# Refining a nanobody against a DUF424 protein

The surface this nanobody covers combines the exposed edge of a β-strand with a neighboring patch of aromatic and aliphatic side chains. It belongs to a DUF424 domain-containing protein from unclassified Candidatus Micrarchaeota.

Target sequence: MYAKLHEKDYKGFKRRVVAVCDAKLLGKIFESNGHVLDLKAYRSFYEGERVTVTRLGEMLEGIENVNLIGEKSIEAASKHIKVSLEKARIIGGVPHLQYYKL

Starting nanobody (VHH): QVQLQESGGGLVQPGGSLRLSCAASGSISSLDRLGWYRQPPGKQREWVATITRGGIIKYADSVKGRFAISRDNAKNTVYLQMNDLKPEDTAVYYCNAKKLPIISWGQGTQVTVSS

Predicted starting complex, target first:
């Protein structure tokens, strides 16, 4: 799977997002019921470093916002943060989950 | 994923006005972008207007100064005020929402500008 850290200053605060995606899904477009999951247009948002489950856990430390695409990515993240595949939204057979730590 | 439903389309004379509404099935405050597209008869769908979560608004050159996009987060609704309408504004108007990486489309509402 791929993971990428994004960091942005917003009004004096750093906002960080880790984007995680199954490698086989990058560059593809999935569609169902008026919704489009566009991993071709958004490839660069997810395509960072290739990571193991352990490395993903290190990247997720202190992260409040995680964007997850695919079954393998959600399963790997579930070992480190409170997410589950059952709560994912499905578009064109692909699970997607947005995690916010409160 | 948000469901979107447009309304407010109809038949209007040139120079007239219409206000389109787009009702969302859930909160719009967390969406990255909201916008309007249109598909004229026999043509490809084209971008009209966008409003970002941070309040940045952009318009296509063909509608700038005549159309105004706005939103009401409490009502989960996006609006397109269309003034000084012209025959070339005739199209099906689609509401669009984006929450990276998901793009959501409404079913469309017909706007016809004819004398």
């Amino acid at each position: 799977m791929y993971a990428k850290l994004h960091e942005k200053d917003y009004k004096g605060f750093k906002r960080r997002v880790v984007a995680v995606c199954d490698a086989k899904l990058l560059g593809k477009i999935f569609e169902s019921n008026g919704h489009v999951l566009d991993l071709k247009a958004y490839r660069s948002f997810y395509e960072g470093e290739r990571v193991t489950v352990t490395r993903l856990g290190e990247m997720l430390e202190g992260i409040e916002n995680v964007n997850l695409i695919g079954e393998k990515s959600i399963e790997a993240a579930s070992k480190h943060i409170k997410v589950s595949l059952e709560k994912a939204r499905i578009i064109g057979g692909v699970p997607h989950l947005q995690y916010y730590k409160l | 994923q948000v469901q979107l439903q447009e309304s407010g389309g109809g038949l209007v004379q040139p120079g007239g006005s219409l206000r389109l509404s787009c009702a969302a099935s859930g909160s719009i405050s967390s969406l990255d972008r909201l916008g309007w597209y249109r598909q004229p008869p026999g043509k490809q769908r084209e971008w009209v207007a966008t409003i970002t979560r941070g309040g940045i608004i952009k318009y296509a050159d063909s509608v700038k100064g005549r159309f105004a996009i706005s939103r009401d987060n409490a009502k989960n609704t996006v609006y397109l005020q269309m003034n000084d309408l012209k025959p070339e504004d005739t199209a099906v108007y689609y509401c669009n929402a984006k929450k990276l990486p998901i793009i959501s489309w409404g079913q469309g509402t017909q706007v016809t500008v004819s004398s």

Residues are numbered sequentially along each chain, not by an antibody scheme. Every structure and every verdict on binding here is computed, not measured.

The starting binder lays the end of its CDR3 loop along the strand edge, where binder P101, I103 and framework W105 form backbone hydrogen bonds with target D38, V36 and G34, respectively. Binder L100 rests against target Y42 and F45, binder P101 against target L37, Y42, Y46 and H96, and binder I102 against target I91 and H96. Binder S104 and Q3 hydrogen-bond to target H35, while binder Q1 touches target H35, R89 and I91.

Each design is built on the best one so far, called the reference, and compared with it. The starting nanobody is the first reference.

## Design 1: P to M at position 101, I to L at position 103

With P to M at position 101 and I to L at position 103, the predicted grip on the target loosens sharply. In the reference, both CDR3 residues pair with the target backbone, and the compact P101 ring nestles among target L37, Y42, Y46 and H96.

The variant has no reliable bound structure, so its contacts cannot be read. Methionine may be too long for that recess, or leucine less suited to the strand pairing, but this design cannot separate the two effects.

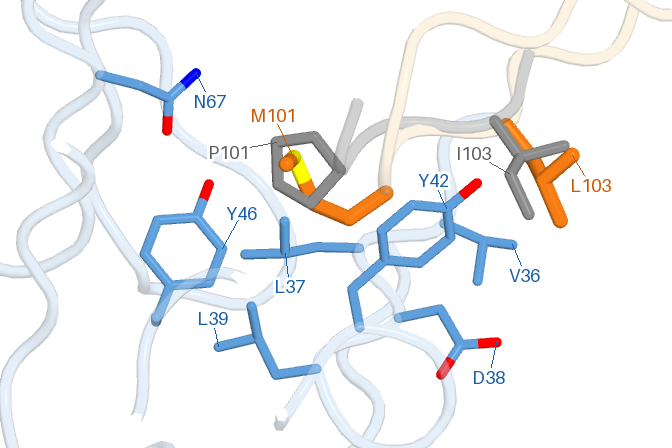
P to M at position 101 and I to L at position 103 near target V36, D38, Y42 and Y46, with old side chains in gray, new ones in orange and target residues in blue. These views use one predicted model apiece and draw its polar contacts as dashes; some don't hold up in repeat predictions, and the text doesn't count them.

## Design 2: L to W at position 100, I to L at position 103

Per the model, binding after L to W at position 100 and I to L at position 103 moves steeply downward. Binder L100 originally lies against target Y42 and F45, and the variant cannot be placed with any certainty. Tryptophan offers aromatic neighbors a broad surface but needs considerable room. Because L103 comes with it, the loss cannot be assigned to tryptophan itself.

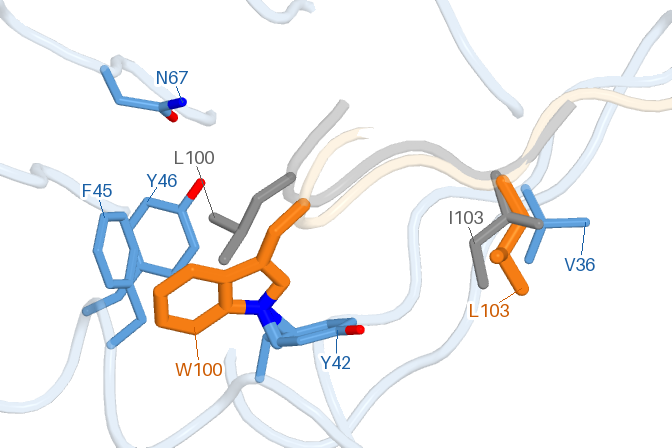
L to W at position 100 and I to L at position 103, with target V36, Y42, F45, Y46 and N67.

## Design 3: I to L at position 103, S to R at position 104

If we introduce I to L at position 103 and S to R at position 104, we see much looser predicted binding. The reference bonds to target V36 through the I103 backbone and to target H35 through S104, whereas the variant yields no dependable arrangement.

A long, positive arginine may sit poorly near target H35 and R89. Leucine 103 is also under suspicion, since all three designs so far share it, though none tests it alone.

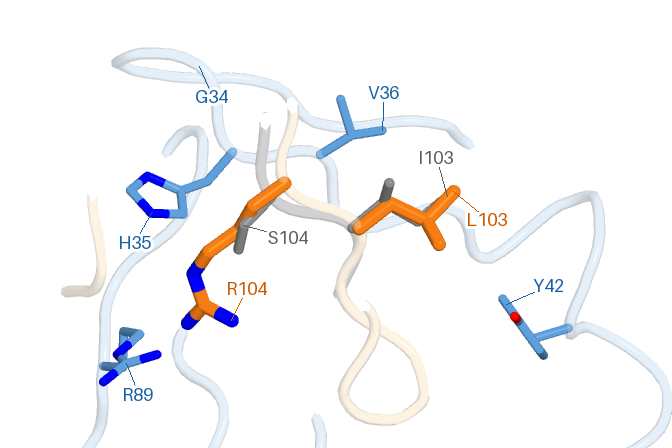
I to L at position 103 and S to R at position 104, with target G34, H35, V36 and R89.

## Design 4: S to H at position 104

On this prediction, S to H at position 104 would make binding weaker. Histidine keeps serine's hydrogen bond to target H35 and adds packing against it, but elsewhere binder Q1 loses touch with target I91. The larger ring may disturb the binder's nearby N-terminus. A contact gained at the substituted position does not guarantee a better interface overall.

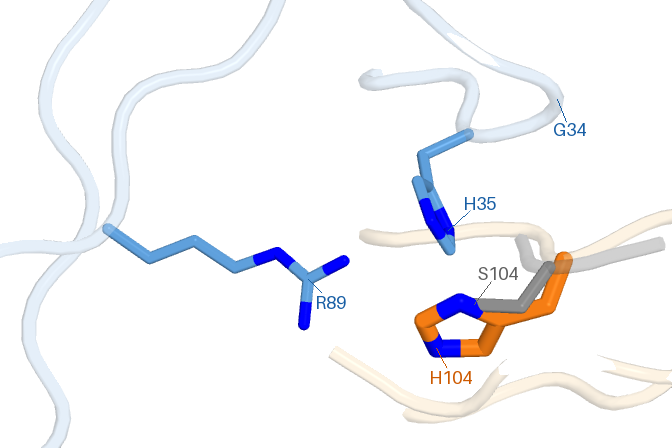
S to H at position 104, beside target G34, H35 and R89.

## Design 5: S to W at position 104

For the binder carrying S to W at position 104, the modelled association is strongly disfavored relative to the reference. The small hydrogen-bonding partner of target H35 becomes the bulkiest side chain available, and no convincing complex emerges. Together with histidine, this suggests that space here is limited.

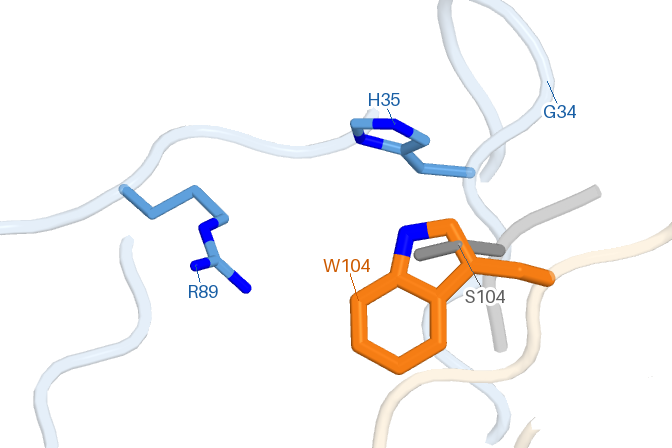
S to W at position 104, beside target G34, H35 and R89.

## Design 6: I to D at position 102

After I to D at position 102, the computed grip loosens greatly. Binder I102 covers target I91 and H96, while the aspartate variant finds no well-defined position. Burying a carboxylate means stripping away its water, and a partly nonpolar patch probably offers too little in return.

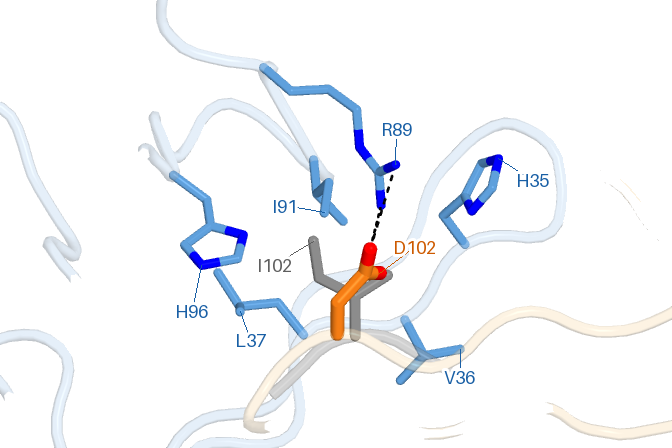
I to D at position 102, with target H35, L37, I91 and H96.

## Design 7: I to P at position 103

Per the model, I to P at position 103 moves binding far below the reference. Binder I103 pairs with target V36 through its backbone, and the variant's placement is too uncertain to interpret. Proline lacks an amide hydrogen and restricts backbone geometry, so it likely disrupts the pairing. Even a backbone contact can depend on which residue supplies it.

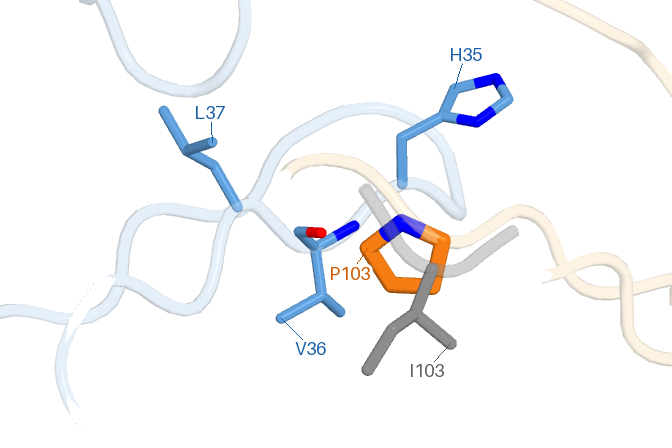
I to P at position 103, with the variant laid onto the reference pose beside target H35, V36 and L37.

## Design 8: S to Q at position 104

If we introduce S to Q at position 104, the expected result is much looser binding. Glutamine could in principle replace serine's hydrogen bond to target H35, yet the model settles on no trustworthy complex. Polarity alone seems insufficient, and serine's short reach may matter. The starting nanobody is still the reference.

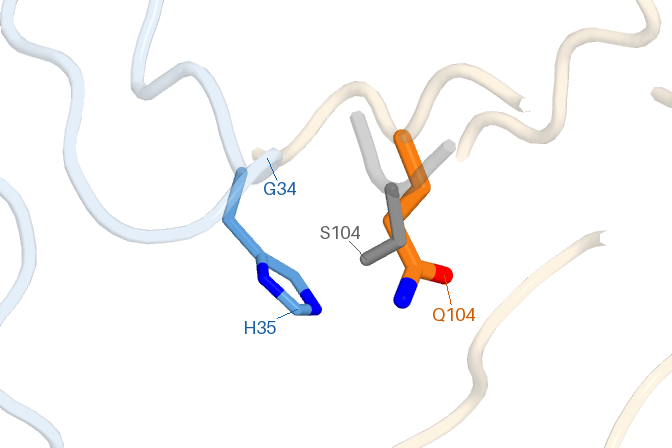
S to Q at position 104, next to target G34 and H35.

## Design 9: P to S at position 101

On this prediction, P to S at position 101 would make binding stronger. Serine keeps the backbone bond to target D38 and the packing against target Y42. It gives up proline's other packing but hydrogen-bonds to target Y46, a reminder that a tyrosine-lined recess offers polar partners too.

Elsewhere, binder Q1 gains hydrogen bonds to target R89, H96 and the I90 backbone, while binder L100 stops packing against target Y42. The benefit may therefore reflect both the new hydroxyl and a resettling of the interface. This design becomes the reference.

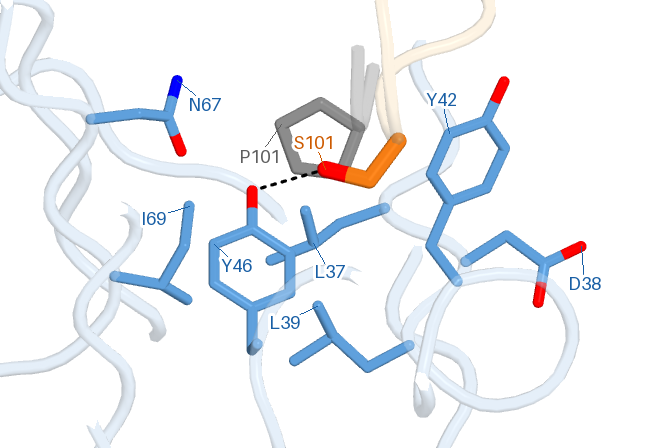
P to S at position 101, among target L37, D38, Y42 and Y46.

## Design 10: K to W at position 98

For the binder carrying K to W at position 98, predicted association is heavily disfavored. In the reference, this CDR3 lysine lies against target Y42 and hydrogen-bonds to it. The variant has no credible docked structure, plausibly because a rigid indole cannot mimic a flexible chain with a polar tip.

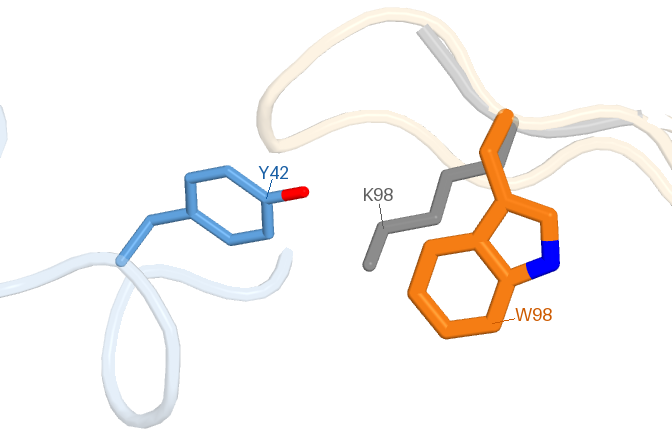
K to W at position 98, next to target Y42.

## Design 11: I to F at position 103

With I to F at position 103, the modelled grip loosens drastically. The reference's backbone bond to target V36 cannot be assessed in the variant, whose binding mode is unresolved. Phenylalanine retains an amide hydrogen, so side-chain shape is the likelier problem. Like leucine and proline, it lacks isoleucine's branch at the β-carbon, a feature that favors extended strands.

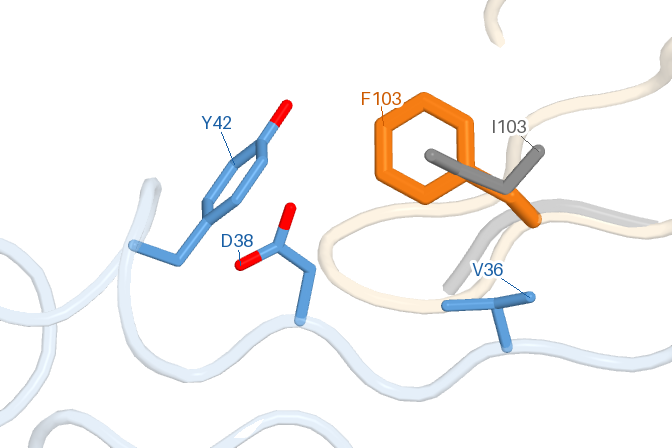
I to F at position 103, with target V36, D38 and Y42.

## Design 12: S to K at position 30, L to F at position 100

Per the model, binding after S to K at position 30 and L to F at position 100 moves upward. In CDR1, S30 has no consistent contact, whereas K30 reaches the target's Y100. In CDR3, L100 touches target F45 and bonds through its backbone to target Y42. Binder F100 lacks that bond but spreads across target V17, F45, N67 and Q98.

Binder S101 also gains packing against target Y46, while binder R53 comes close to target R15, a potentially repulsive pairing. Broader coverage probably outweighs that cost, although neither substitution can be credited alone. Both are carried into the new reference.

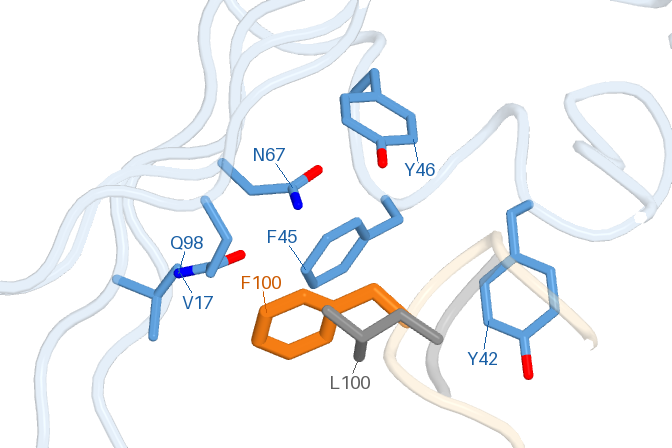
L to F at position 100, among target V17, F45, N67 and Q98.

## Design 13: I to T at position 103

If we introduce I to T at position 103, we see tighter computed binding. Threonine preserves the backbone bond to target V36, and binder F100 gains a backbone hydrogen bond to target Y42.

The unchanged contact at position 103 does not explain the gain. One reading is that threonine keeps the β-branch while presenting a smaller, more polar side chain to water. T103 joins the reference.

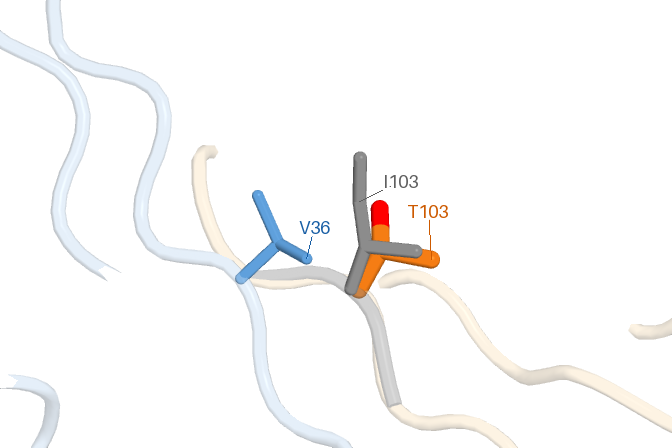
I to T at position 103, next to target V36.

## Design 14: S to A at position 101, I to Y at position 102

On this prediction, S to A at position 101 with I to Y at position 102 would make binding weaker. Alanine keeps serine's backbone bond and packing but loses the hydrogen bond to target Y46. Tyrosine retains isoleucine's contacts with target L37, I91 and H96, and adds packing and a hydrogen bond with target H35.

Binder W105 now leans on target G34, but binder Q1 loses its contact with target H35 and its bond to target I90, and binder F100 loses its bond to target Y42. The missing hydroxyl, crowding of Q1 by tyrosine, or both could be responsible.

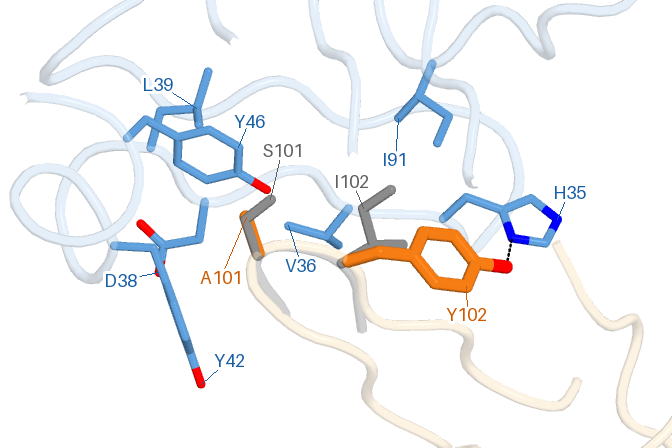
S to A at position 101 and I to Y at position 102, with target H35, D38, Y42, Y46 and I91.

## Design 15: I to V at position 102

For the binder carrying I to V at position 102, predicted association is about on par with the reference. Valine, one carbon smaller, still covers target I91 and H96 but no longer reaches target L37. That contact appears dispensable as long as the side chain remains compact and nonpolar. The reference keeps I102.

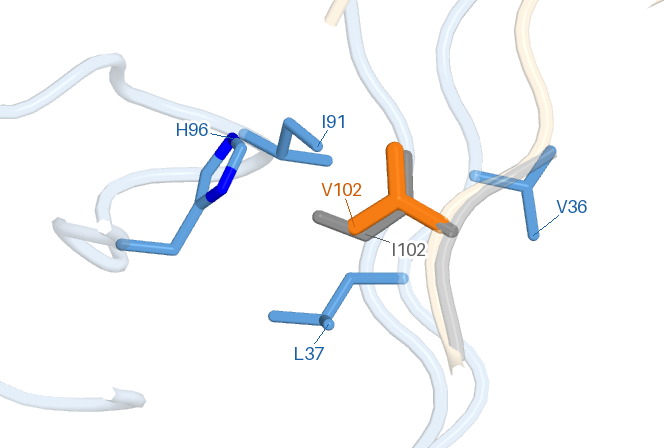
I to V at position 102, with target V36, L37, I91 and H96.

## Design 16: S to F at position 101

With S to F at position 101, the expected grip loosens severely. Serine fits against target Y42 and Y46 and hydrogen-bonds to the latter, whereas the variant cannot be positioned reliably. Aromatic neighbors do not always welcome another ring, and this recess is probably too small for one.

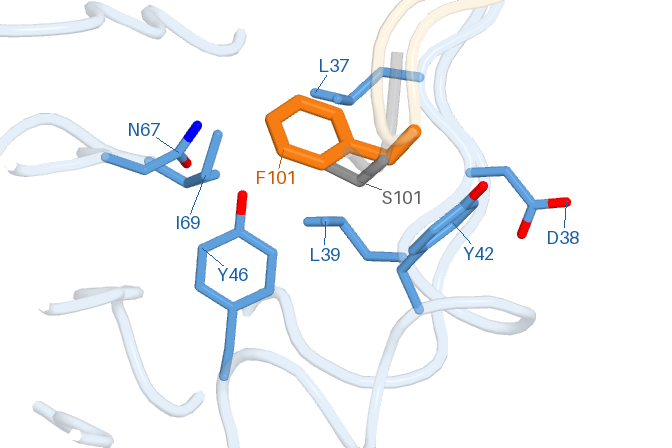
S to F at position 101, among target L37, D38, Y42, Y46 and I69.

## Design 17: G to W at position 54

Per the model, binding after G to W at position 54 moves downward. This CDR2 glycine has no lasting contact with the target, while tryptophan reaches target Y10. The added contact does not account for the decline. Perhaps the loop needs glycine's backbone freedom.

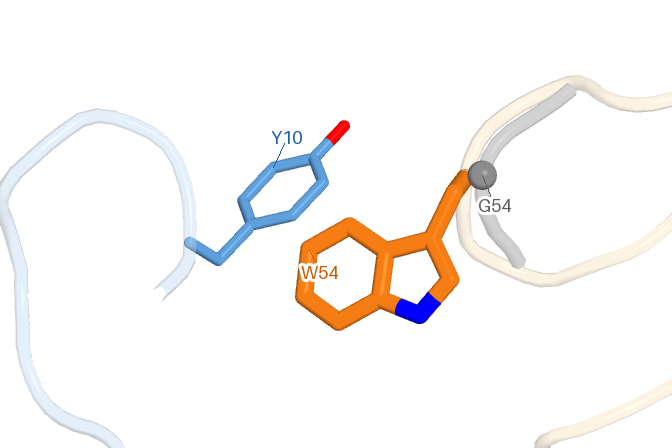
G to W at position 54, next to target Y10.

## The best design and what the target favors

Design 13 is the best overall, with predicted binding far stronger than that of the starting nanobody. It carries S to K at position 30, L to F at position 100, P to S at position 101 and I to T at position 103, and its interface is modelled with confidence.

Final sequence: QVQLQESGGGLVQPGGSLRLSCAASGSISKLDRLGWYRQPPGKQREWVATITRGGIIKYADSVKGRFAISRDNAKNTVYLQMNDLKPEDTAVYYCNAKKFSITSWGQGTQVTVSS

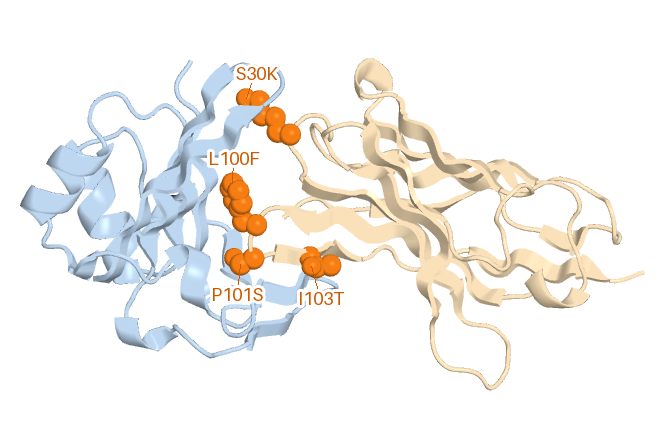
The whole final complex, with the target in pale blue, the binder in pale orange and side chains that differ from the start as orange spheres.

The predictions favor a binder whose backbone at positions 101, 103 and 105 pairs with target D38, V36 and G34. Along that stretch, they prefer a small serine at 101 that bonds to target Y46, a nonpolar isoleucine or valine at 102, a β-branched residue at 103, with threonine ahead of isoleucine, and serine at 104 facing target H35. Around it, they favor lysine at 98 against target Y42, phenylalanine at 100 together with lysine at 30, and room for binder Q1 to reach target I90 and H96.

They disfavor bulky residues at 101, anything tried in place of serine at 104, aspartate at 102, proline or phenylalanine at 103, and tryptophan at 54 or 98. Leucine at 103 remains suspect, though it appears only in combinations. On this surface, extra bulk seems to help only where there is room for it and the strand pairing stays intact.